# Reading a nanobody interface on the CheA HPt domain

A glutamate sits among leucines on the helical surface of the HPt domain of the chemotaxis protein CheA, a negative charge in greasy company. What should a nanobody offer a target like this?

The target sequence: MDMNEIKEIFFQECEEQLAELESGLLKLNDGDRDPETVNAVFRAVHSIKGGAGAFGLDDLVSFAHVFETTLDCVRSNRLEPNQDVLKVMLRSADVLADLTNAA

The starting nanobody: QLQLVESGGGLVQAGGSMRLSCAASGTFTIRSMGWHRQAPGKQRELVAKIFGDFFFYDDSVKGRFTISRDNTKNTVYLQMNSLKVEDTAVYYCAAHVGLRRGTPYWGQGTQVTVSS

Backbone model:
């Protein structure tokens, strides 16, 4: 398996993680406050960041890091995931997806 | 290439109802669809979104607006009831498609004007 094939597998996994990210954010908006829901959203962004780092995708890593830090604030109860926060996060998920497409 | 065509906008009296439609055409698989609106002098804001079995509604429209999707036609609808003057805006359809899609595809928008 060459590097281009490994990179394509990474991008397909990113699509799956972006789907998990969006579904998790919508669960939070619907009132789900199970800590595992927030953890799953965090893990989705974390996985994208980790893979992006392995391929030297610096802009993706930088954005994912900010998104991950914000999600950690939600996970640690330092940021209430009210509707304004969730709207920003949904927009941020779109930006994250744009960065993965541009890579 | 994906194209989104909104229809159903217009002028309606406060307290009335209106149904918007957005038909998506193209060969892409639609992952999610939604409606945004932009009132004069304001930023475009998310109003409602459908992703699989999950929904989003802005608090200002909960209980009044209902988003639905006909997967056989790749069409999303926004049923707007109990309309208020503050619902006046250009309504934009948005869709996310297939693998490696980030920025949603946007329609051209349809004007909704609610008169008192």
């Amino acid at each position: 398996m060459d590097m281009n094939e490994i990179k394509e597998i990474f991008f397909q996994e990113c699509e799956e993680q972006l789907a998990e990210l969006e579904s998790g954010l919508l669960k939070l908006n619907d009132g789900d406050r199970d800590p595992e829901t927030v953890n799953a959203v965090f893990r989705a962004v974390h996985s994208i960041k980790g893979g992006a780092g392995a391929f030297g995708l610096d802009d993706l890593v930088s954005f994912a890091h900010v998104f991950e830090t914000t999600l950690d604030c939600v996970r640690s109860n330092r940021l209430e995931p009210n509707q304004d926060v969730l709207k920003v996060m949904l927009r941020s998920a779109d930006v994250l997806a744009d960065l993965t497409n541009a890579a | 290439q994906l194209q989104l065509v909104e229809s159903g906008g217009g002028l309606v009296q406060a307290g009335g109802s209106m149904r918007l439609s957005c038909a998506a055409s193209g060969t892409f698989t639609i992952r999610s669809m939604g409606w945004h609106r932009q009132a004069p002098g304001k930023q475009r804001e998310l109003v409602a979104k459908i992703f699989g079995d999950f929904f989003f509604y802005d608090d200002s429209v909960k209980g009044r607006f209902t988003i639905s999707r006909d997967n056989t036609k790749n069409t999303v609808y926004l049923q707007m009831n109990s309309l208020k003057v503050e619902d006046t805006a250009v309504y934009y359809c948005a869709a996310h498609v297939g693998l490696r899609r980030g920025t949603p595809y946007w329609g051209q928008g349809t004007q909704v004007t609610v008169s008192s």

Every structure and outcome here comes from computation, and no affinity has been measured. Residues are numbered sequentially along each chain, without an antibody numbering scheme.

At the start, that glutamate, the target's E22, forms a salt bridge with the binder's K49. The binder's CDR2 covers the surface around target L26 and L90, CDR1 reaches target E15, and CDR3 meets target E15, D94 and D98.

## 1. F54Y and H96R

In CDR2, F54 rests on the target's S23, L26 and K27, while H96 in CDR3 hydrogen-bonds to target D94. What happens with F54Y and H96R together?

The pair is computed to be favorable and is carried forward. Y54 keeps the same packing, and R96 forms salt bridges with target D94 and D98. A positive charge beside two acids plausibly helps, though neither substitution is tested alone.

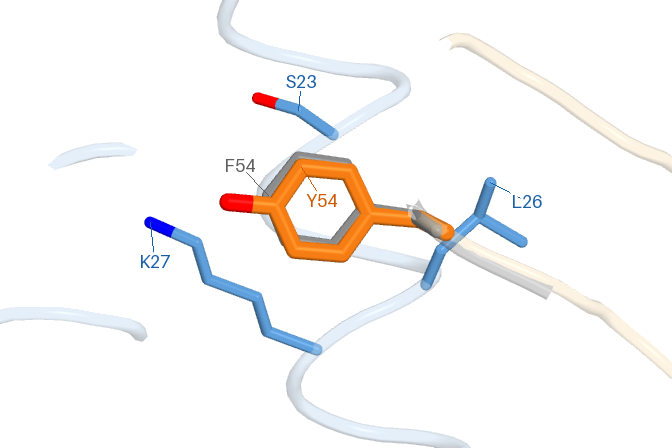
F54Y beside target S23, L26 and K27, with the old side chain gray, the new one orange and target residues blue. In every panel, a dashed line is a polar contact in that particular model; some don't hold up in repeat predictions, and the text doesn't count them.

## 2. F56N, D58G and R96Y

CDR2's F56 lies against target N29, Q83, K87 and L90, and nearby D58 pairs with that same lysine. Binder R96 holds its two aspartates. How does a mutant with F56N, D58G and R96Y fare?

It is computed to be strongly unfavorable and is dropped. The nanobody can no longer be placed reliably on the target, perhaps because it loses aromatic packing and salt bridges at once.

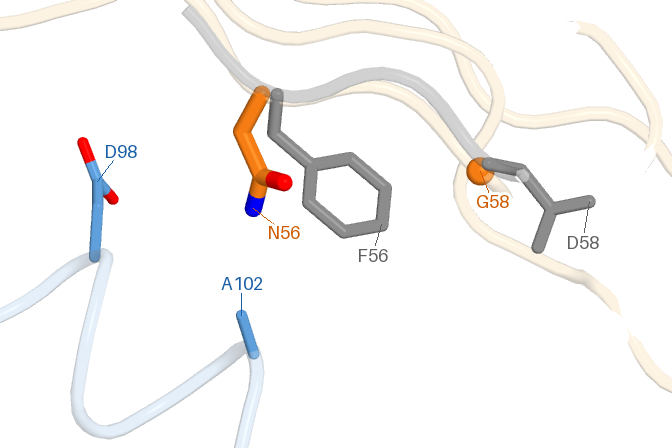
F56N and D58G, with the old binder laid onto the new pose and target D98 and A102 drawn.

## 3. R96Y

What if R96Y comes alone, giving up only the salt bridges to target D94 and D98?

The computed result is about level, and R96 stays. Tyrosine packs against target A97, which may make up for the lost charge pairs. This points toward the CDR2 substitutions as the trouble in mutant 2.

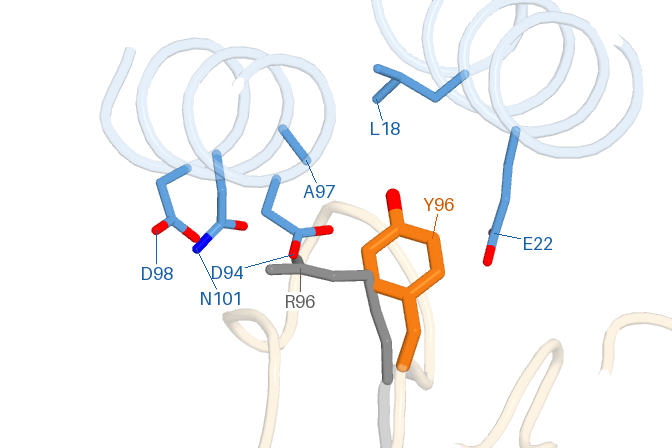
R96Y among target L18, E22, D94, A97, D98 and N101.

## 4. R100G, R101F and P104A

In CDR3, R100 pairs with target E8, leans on target F11 and makes a backbone hydrogen bond to target N101. Binder R101 and P104 only graze target N101 and D98, respectively. Do R100G, R101F and P104A matter?

Together they are computed to be neutral, and none is kept. The backbones of G100 and F101 now hydrogen-bond to target E15, suggesting that this loop can find alternative contacts.

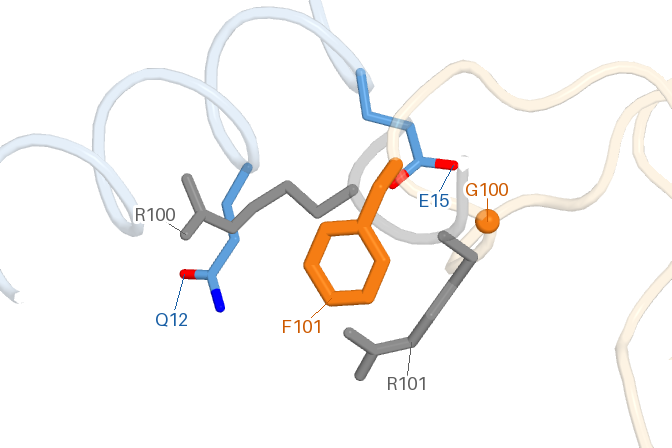
R101F and R100G near target Q12 and E15, with the old binder laid onto the new pose.

## 5. R31N, R96N and R101Q

CDR1's R31 hydrogen-bonds to the backbone of target E15 and touches target A19. R96 bridges the target's two aspartates, and R101 brushes target N101. What follows from R31N, R96N and R101Q?

This mutant is computed to be unfavorable and is set aside. N31 hardly reaches target A19, N96 hydrogen-bonds to target E22 and D94, and the Q101 backbone bonds to target N101. Removing three positive charges probably suits this acidic surface poorly.

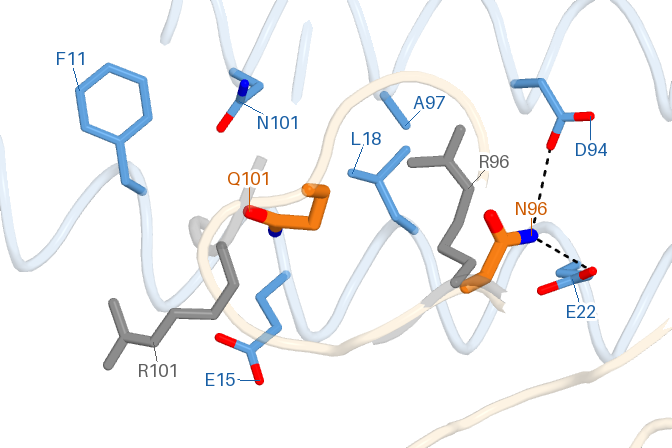
R101Q and R96N near target F11, E15, L18, E22, D94, A97 and N101, with the old binder laid onto the new pose.

## 6. G102L

The backbone of CDR3's G102 hydrogen-bonds to target N101. What does adding a side chain through G102L do?

The substitution is computed to be unfavorable, so glycine remains. Leucine touches target F11, E15, T100 and N101, while binder R31 loses its bond to the target's E15 backbone. The added packing may come at the price of a disturbed fit elsewhere.

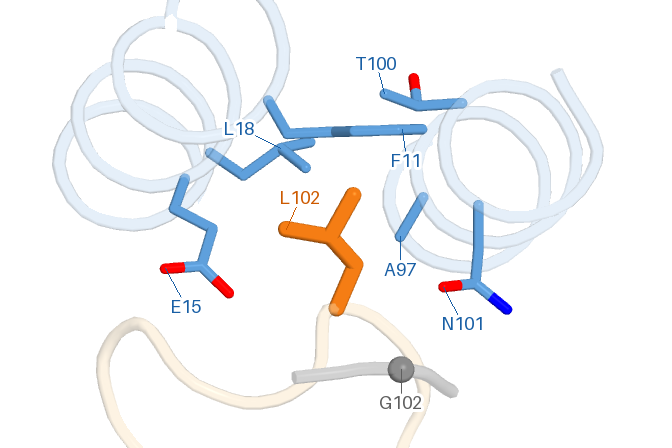
G102L near target F11, E15, L18, A97, T100 and N101, with the old binder laid onto the new pose.

## 7. S32R, F51N and R100W

CDR1's S32 just reaches target E22, CDR2's F51 covers target A19, E22, S23 and L26, and R100 engages target E8, F11 and N101. Where do S32R, F51N and R100W leave the design?

They leave it about where it was in the computation, and are not adopted. R32 forms salt bridges with target E22 and D94, N51 hydrogen-bonds to that glutamate, and W100 spreads along the target helix from E8 to E15. These gains may offset the loss of the F51 ring and the R100 salt bridge.

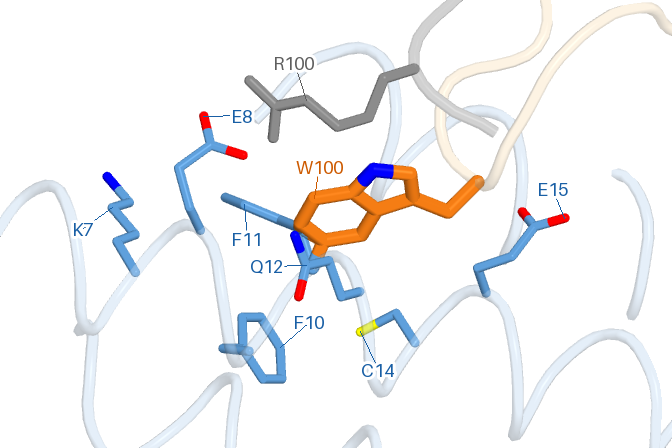
R100W near target K7, E8, F10, F11, Q12, C14 and E15, with the old binder laid onto the new pose.

## 8. G52R

G52 in CDR2 has no lasting contact with the target. Does G52R make a difference?

It is computed to be favorable and joins the best design so far. The arginine only skims target A19 and S23, so direct contacts explain little. Longer-range attraction to the acidic surface is one possibility.

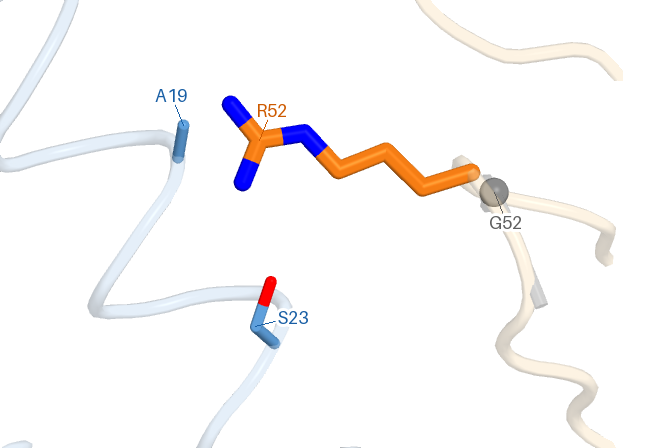
G52R beside target A19 and S23.

## 9. R52G and G102P

R52 skims target A19 and S23, and G102 now barely reaches target N101. What comes of combining R52G with G102P?

The combination is computed to be unfavorable and is discarded. G52 again lacks a steady partner, and P102 only brushes target D98 and N101. Undoing the previous gain could account for the result, so the proline's share is unclear.

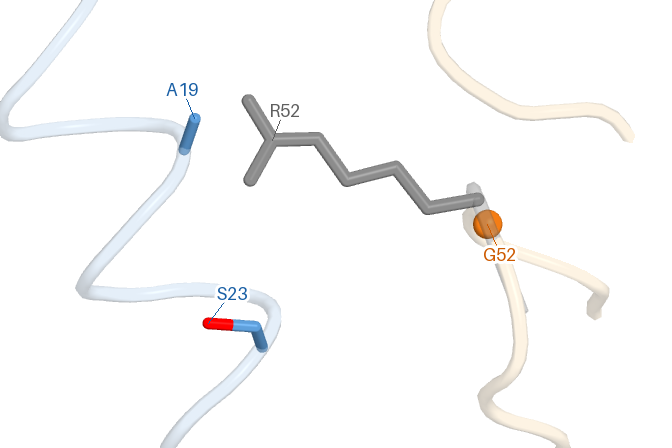
R52G beside target A19 and S23.

## 10. Y54N, F56T and D58L

Y54 sits on target S23, L26 and K27, F56 sits on target N29, Q83, K87 and L90, and D58 pairs with target K87. How does CDR2 take Y54N, F56T and D58L?

The computed effect is strongly unfavorable, and the best design so far stands. No dependable binding arrangement emerges. As in mutant 2, aromatic packing and the D58 salt bridge disappear together, which suggests that this stretch anchors the nanobody.

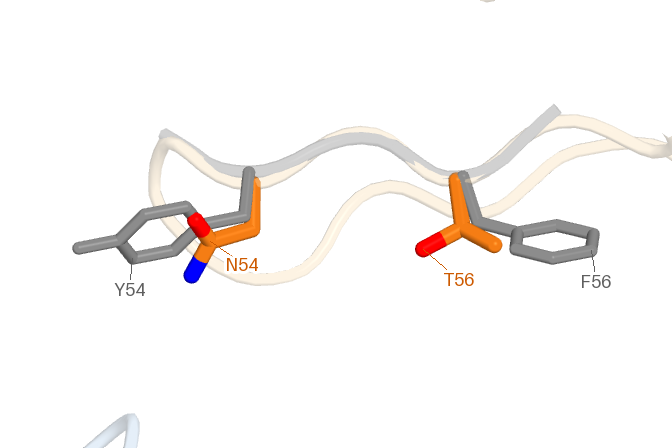
F56T and Y54N, with the old binder laid onto the new pose and no target residue in drawing range.

## 11. R31N and F51R

R31 now touches target L18 and hydrogen-bonds to its backbone, while F51 covers target A19, E22, S23 and L26. What should we expect of R31N with F51R?

This pair is computed to be strongly unfavorable and goes no further. The model finds no convincing placement. Both positions have changed before with milder results, so arginine may fit badly on the partly nonpolar patch under position 51, although it is not tested alone.

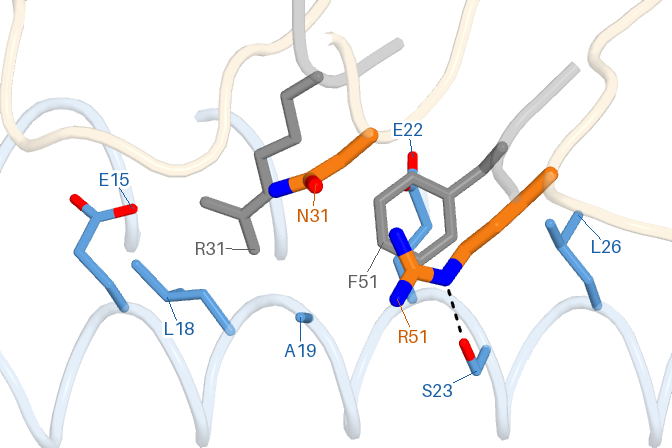
F51R and R31N with target E15, L18, A19, E22, S23 and L26.

## 12. F55T, F56Y and G102Y

CDR2's F55 grazes target L26, F56 contacts target N29, Q83, K87 and L90, and G102 lightly meets target N101. How do F55T, F56Y and G102Y turn out?

The trio is computed to be favorable, and all are kept. The T55 backbone hydrogen-bonds to target N29, and Y56 rests on target L90. Y102 lies against target L18 and A19 and hydrogen-bonds to target E22, which also gains a bond from binder S32.

Unlike the leucine tried at 102, tyrosine offers both a nonpolar face and a polar tip. That may suit a glutamate in greasy surroundings, but the credit cannot be divided among the three.

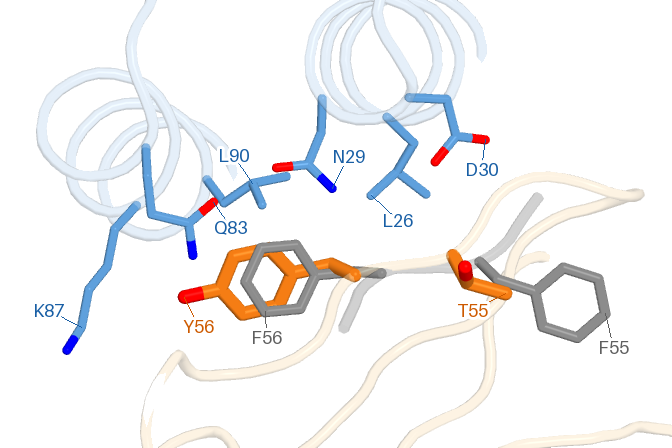
F56Y and F55T with target L26, N29, D30, Q83, K87 and L90.

## 13. R101M

The binder's R101 now forms a salt bridge with target E8 and lies along target F11 and N101. What happens when R101M removes its charge?

Little changes in the computed outcome, and arginine is retained. Methionine still packs against target N101, so a long, flexible side chain may be enough without the salt bridge.

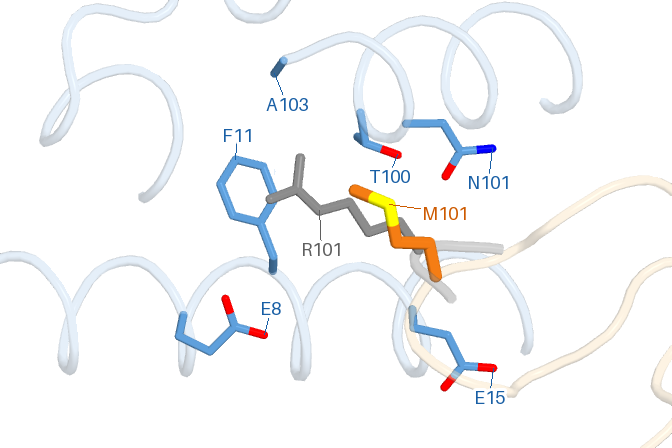
R101M with target E8, F11, E15, T100, N101 and A103.

## 14. T103L

T103 in CDR3 hydrogen-bonds to target N101. How does T103L, which has no hydroxyl, compare?

Leucine is computed to be favorable and is carried forward. It scarcely touches target N101, so its own contacts do not explain the gain. Elsewhere, R52 settles on target S23, the T55 backbone bonds to target D30 and R100 meets target Q12, hinting at a shift in overall fit.

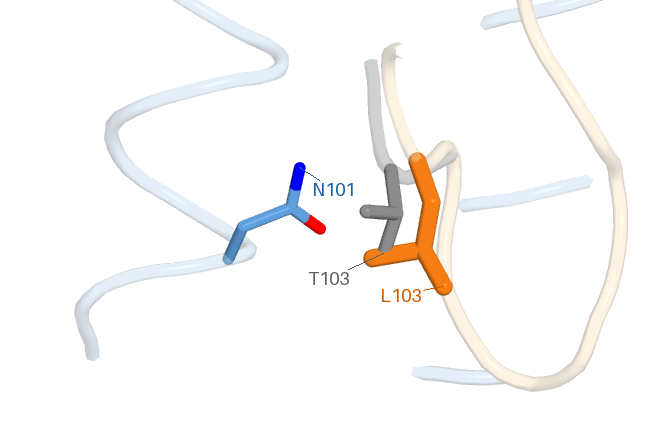
T103L beside target N101.

## 15. Y54G

Y54 now lies across target L26, K27 and D30. What is the effect of Y54G?

Removing the ring is computed to be strongly unfavorable, and tyrosine stays. Glycine hardly reaches target L26, while binder F51 moves onto that leucine and leaves target A19 and S23. The ring at 54 probably both covers the helix and keeps its neighbors in register.

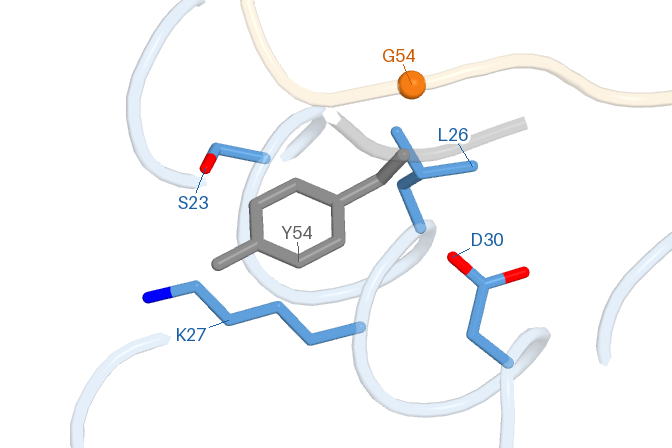
Y54G with target S23, L26, K27 and D30.

## 16. R101P

R101 still engages target E8, F11 and N101. Does R101P behave as methionine did?

No, proline is computed to be strongly unfavorable and is rejected. It makes only glancing contact with target N101, and packing shifts as far away as CDR1 and CDR2. Since methionine also lacks a charge, the likelier causes are proline's short reach and constrained backbone.

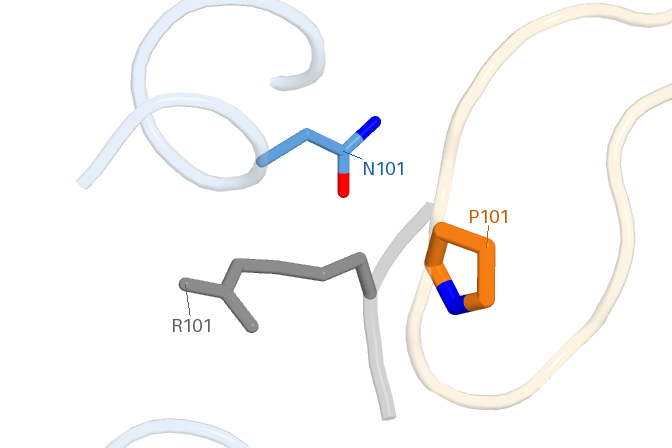
R101P near target N101, with the old binder laid onto the new pose.

## 17. R101F

And what of R101F, which offers a ring where arginine meets target E8, F11 and N101?

It is computed to be unfavorable, though less so than proline, and R101 remains. The ring packs against target F11, T100 and N101, but binder Y54, R96 and R100 each lose a contact. A rigid ring may fit this loop less easily than a flexible chain. The same substitution was part of neutral mutant 4, but in a different CDR3 sequence.

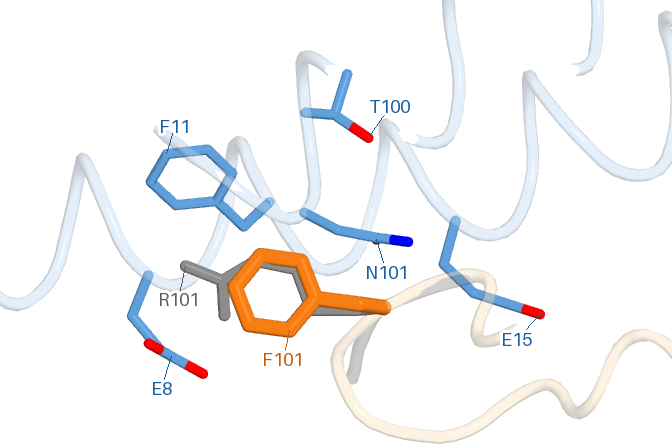
R101F with target E8, F11, E15, T100 and N101.

## 18. R96N

R96 forms salt bridges with target D94 and D98 and hydrogen-bonds to the backbone of the former. How does R96N do by itself?

The computed result is unfavorable, so arginine is kept. Asparagine hydrogen-bonds only to target E22. Because uncharged tyrosine was tolerated here earlier, lost size and reach may matter more than lost charge.

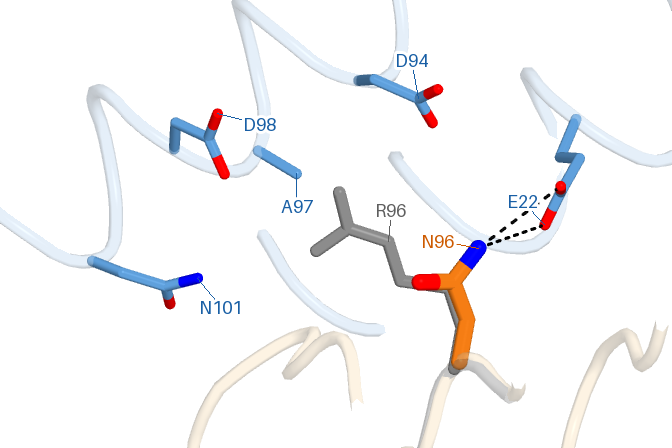
R96N with target E22, D94, A97, D98 and N101.

## 19. Y56F

Y56 rests on target K87 and L90. Does removing its hydroxyl with Y56F change anything?

The substitution is computed to be neutral, and Y56 stays. Phenylalanine covers the same residues plus target Q83, so the ring appears to be what counts. This also suggests that mutant 12 owes its gain more to F55T, G102Y or both.

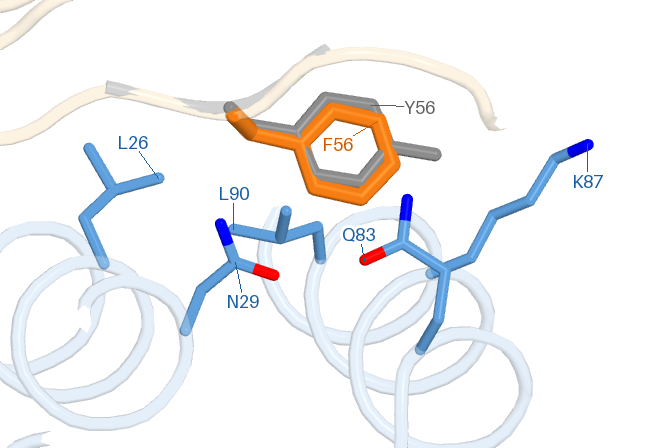
Y56F with target L26, N29, Q83, K87 and L90.

## What the target asks of a binder

The best design overall is mutant 14, which carries G52R, F54Y, F55T, F56Y, H96R, G102Y and T103L. It is computed to be far more favorable than the start, and its interface is predicted with confidence.

Its sequence: QLQLVESGGGLVQAGGSMRLSCAASGTFTIRSMGWHRQAPGKQRELVAKIFRDYTYYDDSVKGRFTISRDNTKNTVYLQMNSLKVEDTAVYYCAARVGLRRYLPYWGQGTQVTVSS

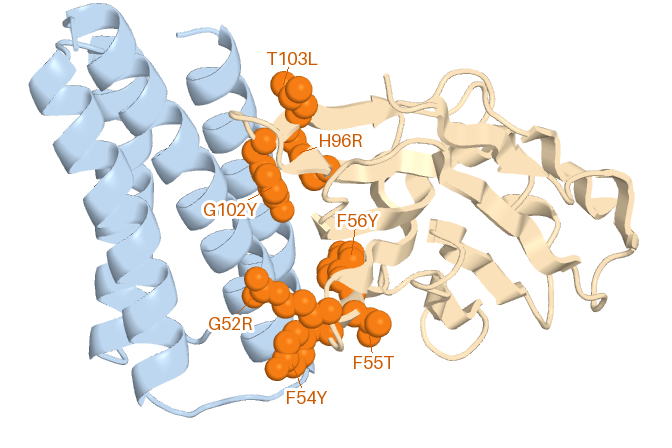
The whole final complex, with the target pale blue, the binder pale orange and side chains that differ from the start as orange spheres.

The predictions favor an aromatic CDR2. The clearest case is a ring at binder position 54, over target L26 and K27. Position 56 takes either phenylalanine or tyrosine against target K87 and L90. Binder F51 and the salt bridge from D58 to target K87 also look worth keeping, though they are changed only in combinations.

Toward the target's acids, the predictions favor arginine at 52, which pairs with target E20 in the final model, and a large side chain at 96, with arginine or tyrosine near target D94 and D98. In the rest of CDR3, they favor a long, flexible residue at 101, leucine at 103 and, less certainly, tyrosine at 102 reaching target E22.

They disfavor stripping the CDR2 rings, shortening 96 to asparagine, placing leucine at 102, and putting phenylalanine or especially proline at 101 in the final loop.